Mutating an antibody Fv against an ABM domain-containing protein

The target was an ABM domain-containing protein from the Terrabacteria group.

Target sequence: MKFIQVMEFKSTIEEAQKGLEEYIEVAGSKTTARVVTICVDRDDPETIIQIIEFDSYESAMQNNELDETQESSSEHEENVGSVTFRNLDVAGVYEL

Starting Fv, with VH and VL each numbered sequentially: VH: QVQLVQSGAEVKKPGSSVKVSCKASGGTDALNGVSWVRQAPGQGLEWMGGINRNKVIKNYAQKFQGRVTITADESSAYMELSSLRSEDTAVYYCATGDPGLSYLVFAYWGQGTLVTVSS VL: DIQMTQSPSTLSASVGDRVTITCRASQNIKGRLAWYQQKPGKAPNLLIYKASTLQTGVPSRFSGSGSGTEFTLTISSLQPDDLATYYCQQYRRRATFGQGTKVEVK

Modelled complex:
Amino acid sequence: MKFIQVMEFKSTIEEAQKGLEEYIEVAGSKTTARVVTICVDRDDPETIIQIIEFDSYESAMQNNELDETQESSSEHEENVGSVTFRNLDVAGVYEL
Amino acid sequence: QVQLVQSGAEVKKPGSSVKVSCKASGGTDALNGVSWVRQAPGQGLEWMGGINRNKVIKNYAQKFQGRVTITADESSAYMELSSLRSEDTAVYYCATGDPGLSYLVFAYWGQGTLVTVSS
Amino acid sequence: DIQMTQSPSTLSASVGDRVTITCRASQNIKGRLAWYQQKPGKAPNLLIYKASTLQTGVPSRFSGSGSGTEFTLTISSLQPDDLATYYCQQYRRRATFGQGTKVEVK
């Protein structure tokens, strides 16, 4: 079952994109993440939403155990403080 | 305010396993990120491993890989250590962090559980 | 794993003295360093996180400094209540404690 991890935190879009791009460079082909979509709330420009897609819950756990991911996560927490997570099983995908 | 309450002391024989529990009072989210830290008599603190359910992470220190299993739900956490030896005699603590800090910054500690391994 | 080495192992000082404990990491941990105080028979207490940030309720005589691989815990004026063992702990990748520094009051 596909799995999505959603992260919400306060930052600027510039800093959030920089952090994500640094992670992608360091993790390279080791990451099991398939797609990362980074958004800023239209009505609250300090609110950043990161949507991370994985093939499964187990794939997400493997990614999050990587040294590179742990170091990036630790740096991110120190920079922004509070991060809210949503951990979602994908029940379906519908193309309209 | 978070309080962590652990299960009682245990006496075990070499080769057996022990399972120590940790229960949070004051909220169901207190154990989303939890670690286990042990301290042998007269020795220092030793991180064994941890789980963060929000981040979807489960990690063990290399020394304990293969012998320790950490699990958790909203209100309880467990640490099981197998193939016990006399050098596993220690006080075992559960520990967690404040929201907004790393779950590996241990702001709250359980009271400790003494596990004695003797023949 | 990232190793943490504390010095000294034991320290004896008088009330009012300035006390300094050093912690070295085997690799760069940036500012991801915590300090704990533990009294005999008790669980540890968090003193400092992010190398220099005091936990709520910790007396201002405690301070932390450093980044990278070298870190220091300072007690500006040692009090009798500060008799304890102190541990540093990195949290950049997993967690690792130093071996501890026992502080004795003369």

All structures and binding changes described here were predicted by computation, not observed in experiments.

1. The first candidate was VH N59D + VL K50R. In the starting design, which served as the reference, VH Asn59 hydrogen-bonded to target Gln70 and VL Lys50 grazed Glu78. Predicted affinity stood below that of the reference, which was kept. The complex could not be modelled reliably, so the new contacts were unknown. An added carboxylate may have been unwelcome near this acidic surface.

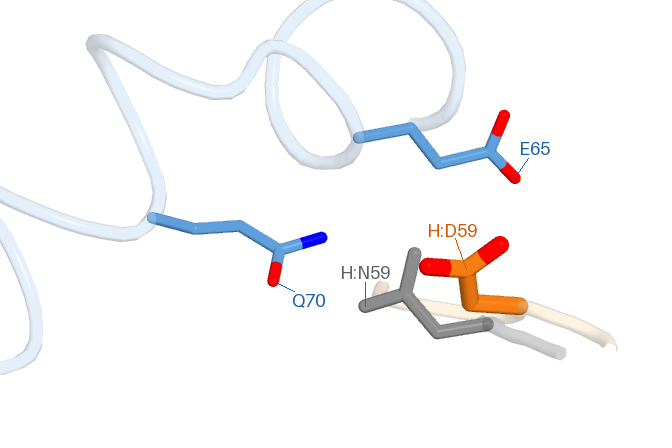
VH N59D beside target Glu65 and Gln70, with the old side chain gray, the new one orange and target residues blue. The close-ups each come from a single predicted structure, whose polar contacts are dashed; the text goes by what most predictions agree on, which may be fewer bonds.

2. VL R92L + R94N replaced two CDR-L3 arginines. VL Arg92 formed salt bridges with target Glu71 and Glu75, while VL Arg94 paired with Asp67 and bonded through its backbone to Gln70. With these mutations, the Fv was predicted to bind far less tightly, and both were dropped. Again no dependable pose emerged. Removing two positive charges from opposite an acidic helix probably cost too much at once.

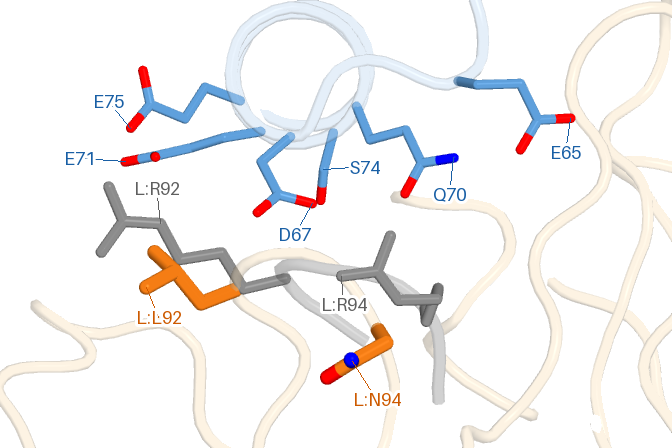
VL R92L + R94N with target Asp67, Gln70, Glu71 and Glu75.

3. Next came VH N54Q + S102Y. In CDR-H2, VH Asn54 rested against target Phe85 and made backbone hydrogen bonds to Gln5 and Asn87; in CDR-H3, VH Ser102 hardly reached Glu77. The computed comparison gave a large advantage to the candidate, which became the reference. VH Gln54 kept only the Asn87 bond, but VH Tyr102 packed against Ser74 and Glu77, and VL Tyr91 gained packing and a hydrogen bond with Glu78. The ring plausibly filled space that serine had left empty, although neither mutation was tested alone.

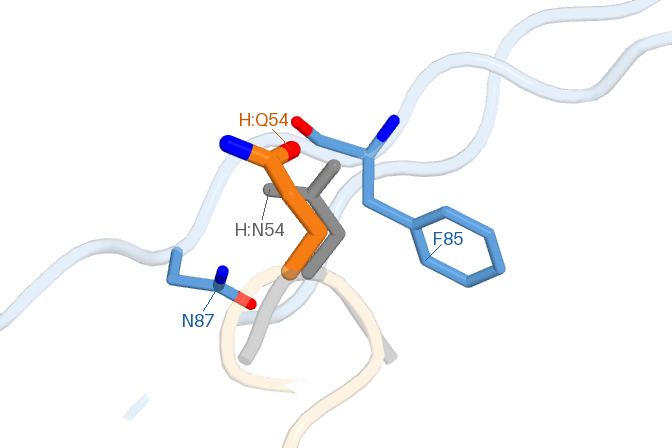
VH N54Q with target Phe85 and Asn87.

4. In VH K55R + VL R92Y, the outgoing VH Lys55 had a salt bridge to target Glu77, packing on Phe85 and backbone bonds to Gln5 and Asn64. VL Arg92 packed and paired with Glu71, its backbone bonding to Ser74. The pair presumably made the Fv a superior binder, as modelled, and both mutations were carried forward. VH Arg55 preserved the lysine's contacts and also lay against Glu77. VL Tyr92 gave up the salt bridge but held the rest, suggesting that this site could do without a charge.

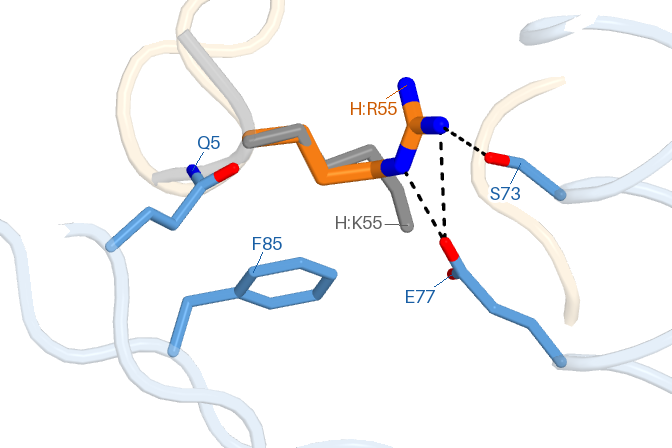
VH K55R with target Gln5, Ser73, Glu77 and Phe85.

5. VH Q54L + Y102F removed two polar groups. VH Gln54 had its backbone bond to target Asn87, and VH Tyr102 lay across Ser73, Ser74 and Glu77. Computed affinity fell far below that of the reference, which stayed in place. VH Phe102 covered the same residues and VH Leu54 even regained the Gln5 bond, though VH Arg55 lost its packing on Glu77 and VL Lys30 its packing on Glu75. These shifts hardly explained so large a drop; purely nonpolar groups may have suited the polar surroundings poorly.

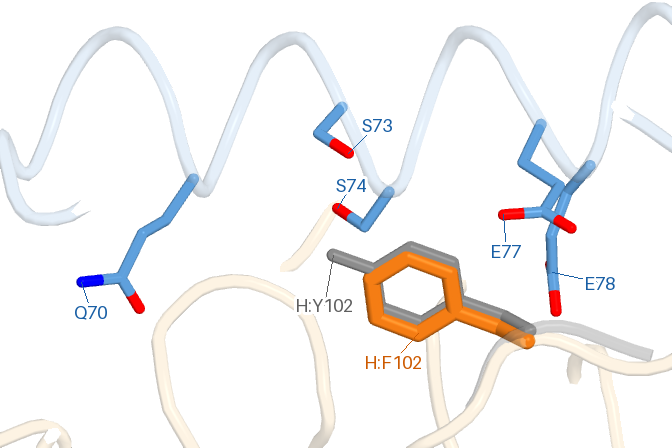
VH Y102F with target Ser73, Ser74 and Glu77.

6. VH Y102F + VL K50R altered the same tyrosine, on target Ser73, Ser74 and Glu77, along with a CDR-L2 lysine that now packed against Glu78. In the model, the Fv appeared to bind less tightly, and neither mutation was kept. The ring contacts survived and VL Arg50 added a salt bridge to Glu78, so the contacts offered no explanation. Both losing candidates with VH Phe102 hinted that the hydroxyl mattered, but VL K50R had also lost before.

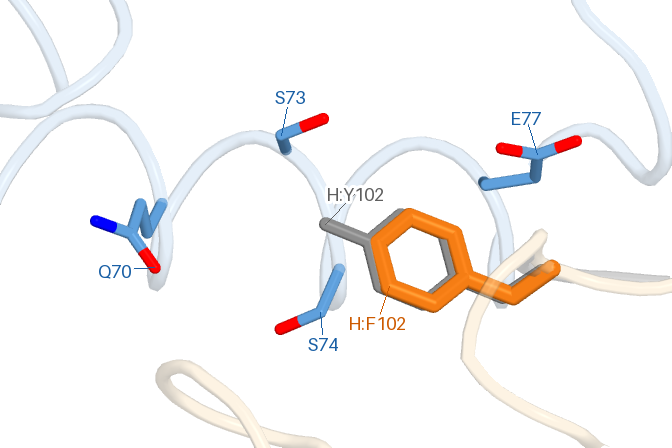
VH Y102F with target Gln70, Ser73, Ser74 and Glu77.

7. VH K58Y + VL Y92R changed a lysine that only brushed target Glu65 and a tyrosine that packed on Glu71 and bonded through its backbone to Ser74. The prediction strongly favored the reference, which was retained. VH Tyr58 reached target Tyr57 and Met61, and VL Arg92 restored the Glu71 salt bridge. However, VH Ile57 came away from Asn64 and Gln70, and VL Arg93 from Gln70. The new contacts may have come at the expense of the neighboring fit.

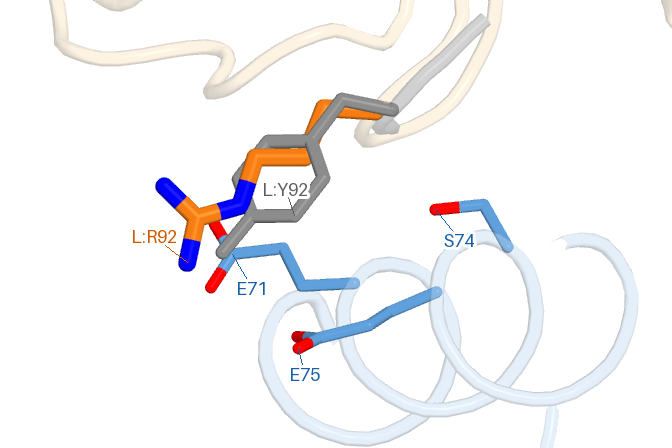
VL Y92R with target Glu71, Ser74 and Glu75.

8. VH R55Q + VL R94Q exchanged two arginines for neutral amides. VH Arg55 paired with target Glu77, packed on Phe85 and made backbone bonds to Gln5 and Asn64; VL Arg94 engaged Asp67 and Gln70. The candidate was predicted to be a far inferior binder and was discarded. Its placement on the target was uncertain. Glutamine can hydrogen-bond but cannot balance a carboxylate's charge, so the loss of two salt bridges was a likely cause.

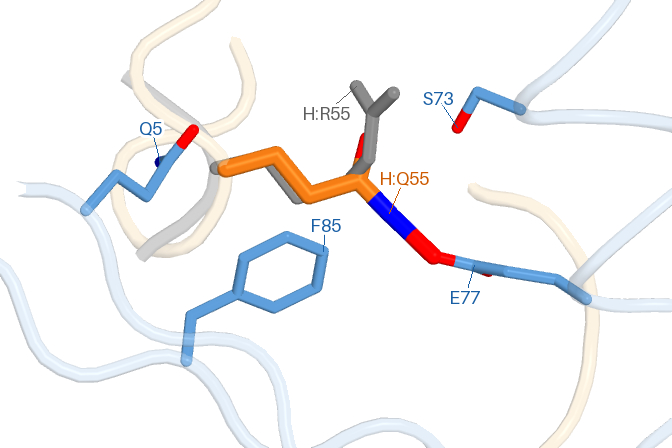
VH R55Q with target Gln5, Ser73, Glu77 and Phe85.

9. VH I57V + VL R32L shortened two side chains. VH Ile57 packed on target Asn64, Glu65 and Gln70. In CDR-L1, VL Arg32 lay against Ser74 and Glu75, paired with Glu78 and hydrogen-bonded to Asn79 and the Glu75 backbone. Predicted affinity rose above that of the reference, and the candidate took its place. VH Val57 kept Asn64 and Glu65, while VL Leu32 packed on Ser74, Glu75 and Glu78. Leucine against the glutamates' methylene groups may have been worth more than polar bonds that compete with water, though the valine could also have contributed.

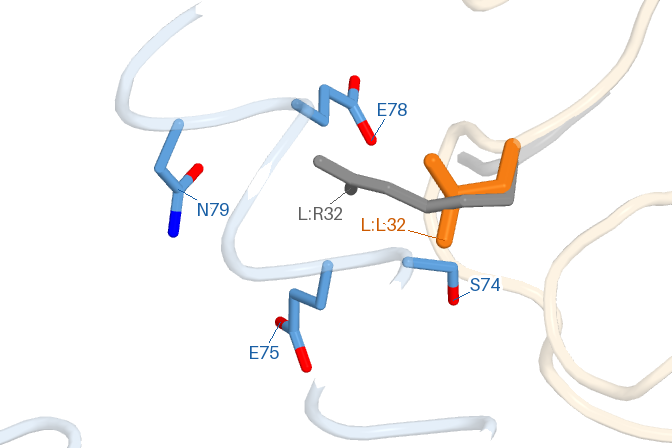
VL R32L with target Ser74, Glu75, Glu78 and Asn79.

10. VL K30H + R93A replaced VL Lys30, which rested on target Glu75, and VL Arg93, which packed and formed salt bridges with both Asp67 and Glu71. The Fv was expected to bind less tightly, so the reference stood. VL His30 and VL Tyr92 each gained a hydrogen bond to Glu75, but VL Ala93 only skimmed Gln70 and Glu71. The new bonds apparently could not make up for two lost ion pairs.

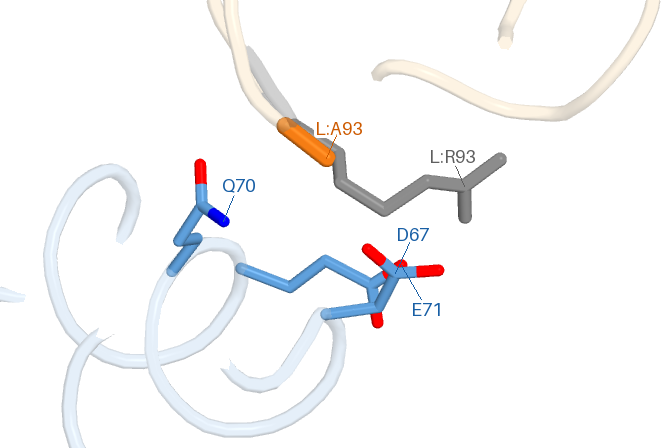
VL R93A with target Asp67, Gln70 and Glu71.

11. VH R55G + VL Y92H removed the arginine spanning target Glu77 and Phe85 and changed the ring on Glu71. Computed binding favored the reference by a wide margin, and both mutations were dropped. VL His92 kept the tyrosine's contacts and added Glu75, but VH Gly55 made no lasting contact. Its neighbors let go too, VH Gln54 of Asn87 and VH Val56 of Met61 and Asn64. Despite a few new bonds elsewhere, flexible glycine had probably loosened the tip of CDR-H2.

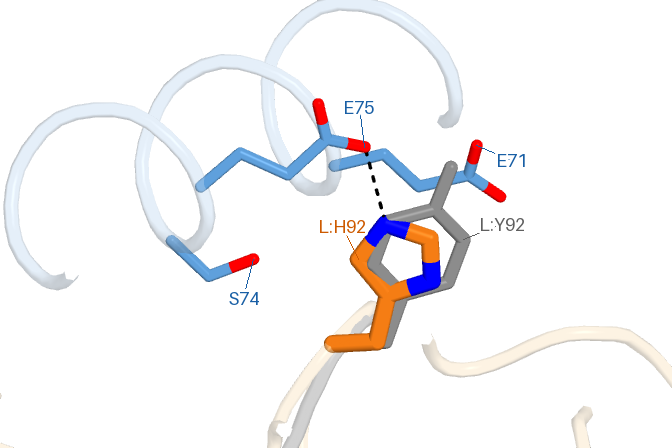
VL Y92H with target Glu71, Ser74 and Glu75.

12. In VH L101G + VL R94N, the leucine had only marginal contact with target Glu77, whereas the arginine paired with Asp67. The modelled candidate was inferior to the reference and was set aside. VH Gly101 stayed peripheral, VH Tyr102 gained a backbone bond to Glu77, and VL Asn94 bonded through its backbone to Gln70. The missing Asp67 salt bridge was the likeliest cost, in keeping with the earlier replacements of VL Arg94.

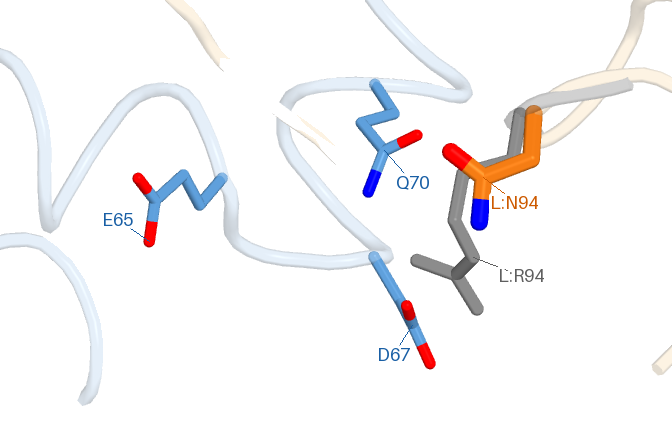
VL R94N with target Glu65, Asp67 and Gln70.

13. VH R55H + VL R93K changed the arginine paired with target Glu77 and the one bridging Asp67 and Glu71. Predicted affinity stood far below that of the reference, which remained. VL Lys93 reproduced both salt bridges. VH His55 kept the Phe85 packing and the backbone bonds but lost the salt bridge to Glu77. This pointed to a need for a long, charged side chain at VH 55, without proving the lysine harmless.

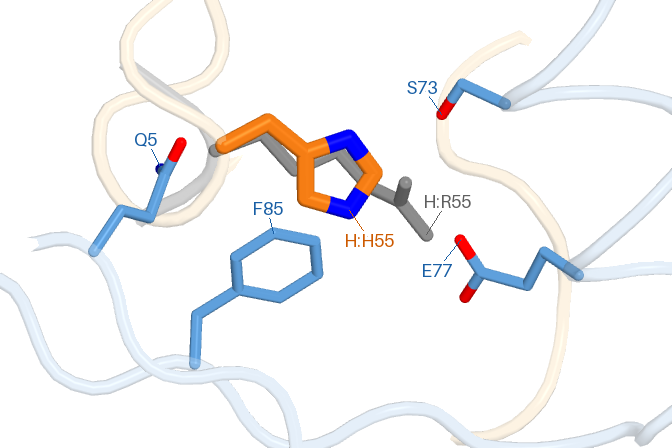
VH R55H with target Gln5, Ser73, Glu77 and Phe85.

14. VL K30R + G31L enlarged two CDR-L1 residues, a lysine lying on target Glu75 and a glycine just within reach of Glu78. The Fv was predicted to bind about as tightly as before, and the reference was kept. VL Arg30 added a salt bridge to Glu75 and VL Leu31 packed on Glu78. These contacts may have been too exposed to add much, or the two effects may have cancelled.

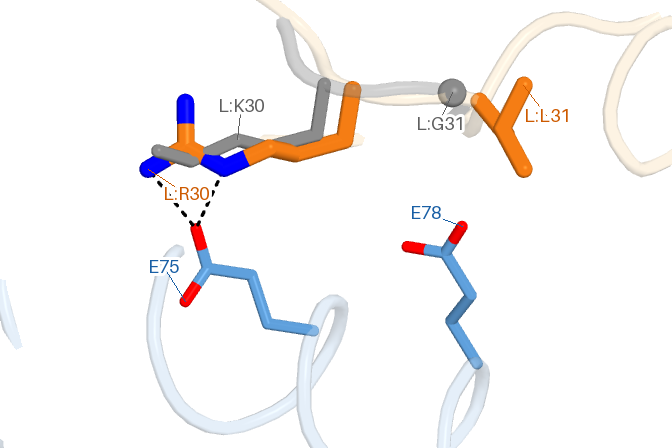
VL K30R + G31L with target Glu75 and Glu78.

15. VL Y92R + R93P shifted a positive charge along CDR-L3. VL Tyr92 had contacted target Glu71 and Ser74, and VL Arg93 had paired with Asp67 and Glu71. The advantage in predicted binding went to the reference, which stayed. VL Arg92 formed salt bridges with Glu71 and Glu75 but lost the backbone bond to Ser74, while VL Pro93 packed on Asp67, Gln70 and Glu71. Charge at VL 92 seemed a poor substitute for charge at VL 93, and proline may also have constrained the loop.

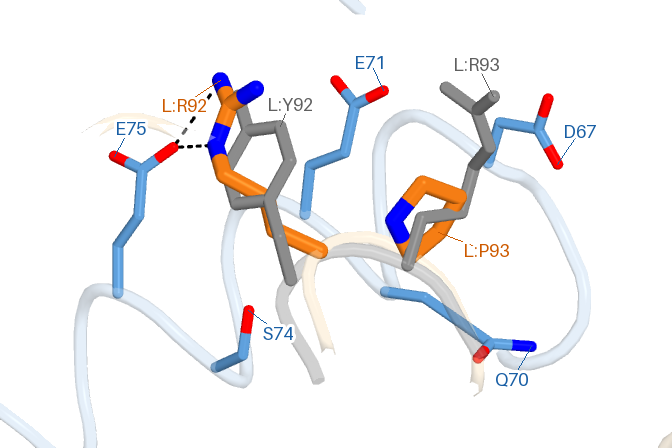
VL Y92R + R93P with target Asp67, Gln70, Glu71, Ser74 and Glu75.

16. VL Y91R + Y92W replaced adjacent tyrosines, the first by now barely contacting target Ser74, the second bonded to it through the backbone and packed on Glu71. The pair presumably made the Fv an inferior binder, by the prediction, and was not adopted. VL Arg91 took over the Ser74 bond and paired with Glu77, and VL Trp92 covered Glu71 and Glu75, but VH Tyr102 lost Ser73. The arginine may have intruded where VH residues already engaged Glu77.

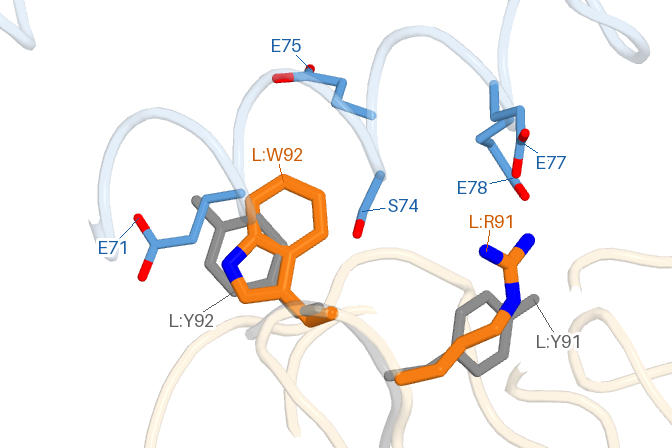
VL Y91R + Y92W with target Glu71, Ser74, Glu75 and Glu77.

17. VH V56F + VL L32M changed two hydrophobic contacts. VH Val56 sat on target Tyr57 and Met61 with a backbone bond to Asn64, and VL Leu32 on Ser74, Glu75 and Glu78. Computed affinity dropped far below that of the reference, and the candidate was rejected. VL Met32 matched the leucine's contacts, while VH Phe56 kept the valine's and added Phe3, Ala60 and Asn87. No lost contact accounted for the result; the ring was perhaps too bulky for the site.

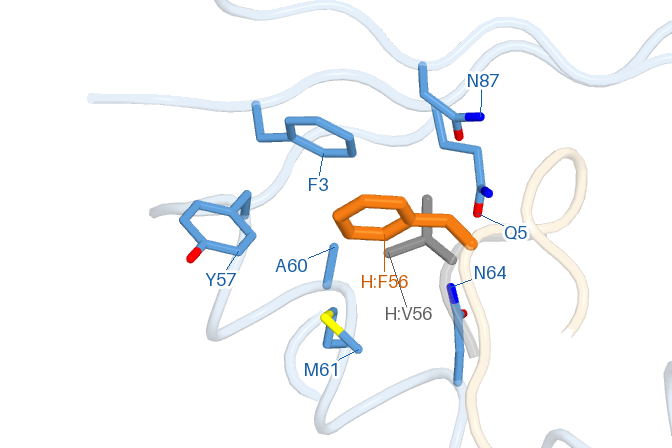
VH V56F with target Phe3, Tyr57, Ala60, Met61, Asn64 and Asn87.

The best design overall was candidate 9, carrying VH N54Q + K55R + I57V + S102Y and VL R32L + R92Y. It was predicted to bind far more tightly than the starting Fv, with a confidently modelled interface.

Final sequence: VH: QVQLVQSGAEVKKPGSSVKVSCKASGGTDALNGVSWVRQAPGQGLEWMGGINRQRVVKNYAQKFQGRVTITADESSAYMELSSLRSEDTAVYYCATGDPGLYYLVFAYWGQGTLVTVSS VL: DIQMTQSPSTLSASVGDRVTITCRASQNIKGLLAWYQQKPGKAPNLLIYKASTLQTGVPSRFSGSGSGTEFTLTISSLQPDDLATYYCQQYYRRATFGQGTKVEVK

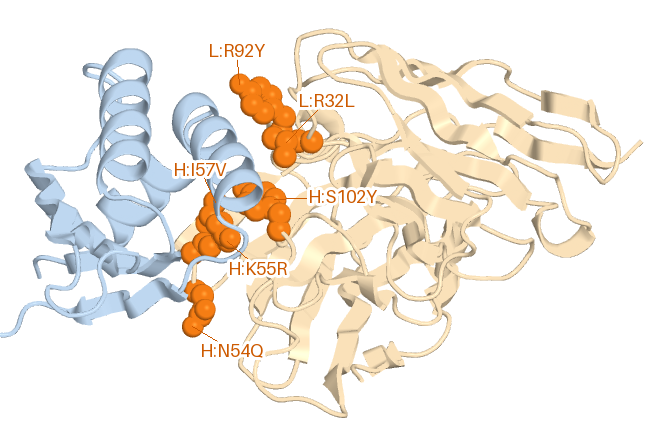
The final complex, with the target pale blue, the Fv pale orange and side chains that differ from the start as orange spheres.

Since every mutation came paired with another, the preferences of individual positions remained inferences. The predictions favored long, positively charged side chains at three places: VH 55, opposite target Glu77 and Phe85; VL 93, between Asp67 and Glu71; and VL 94, at Asp67. Every candidate that removed one of these charges lost. They also favored a CDR-H2 backbone bonded to Gln5, Asn64 and Asn87, with glutamine at VH 54, compact valines at VH 56 and 57, and asparagine at VH 59 facing Gln70.

Along the target helix from Glu71 to Glu78, the predictions favored packing over further charge: tyrosine at VH 102 and VL 92, and leucine at VL 32. Extra salt bridges from VL 30, 50, 91 or 92 came with no predicted gain. The changes to avoid, on this evidence, were a shorter or uncharged residue at VH 55, bulky rings at VH 56 or 58, an acid at VH 59 and the loss of the VH Tyr102 hydroxyl.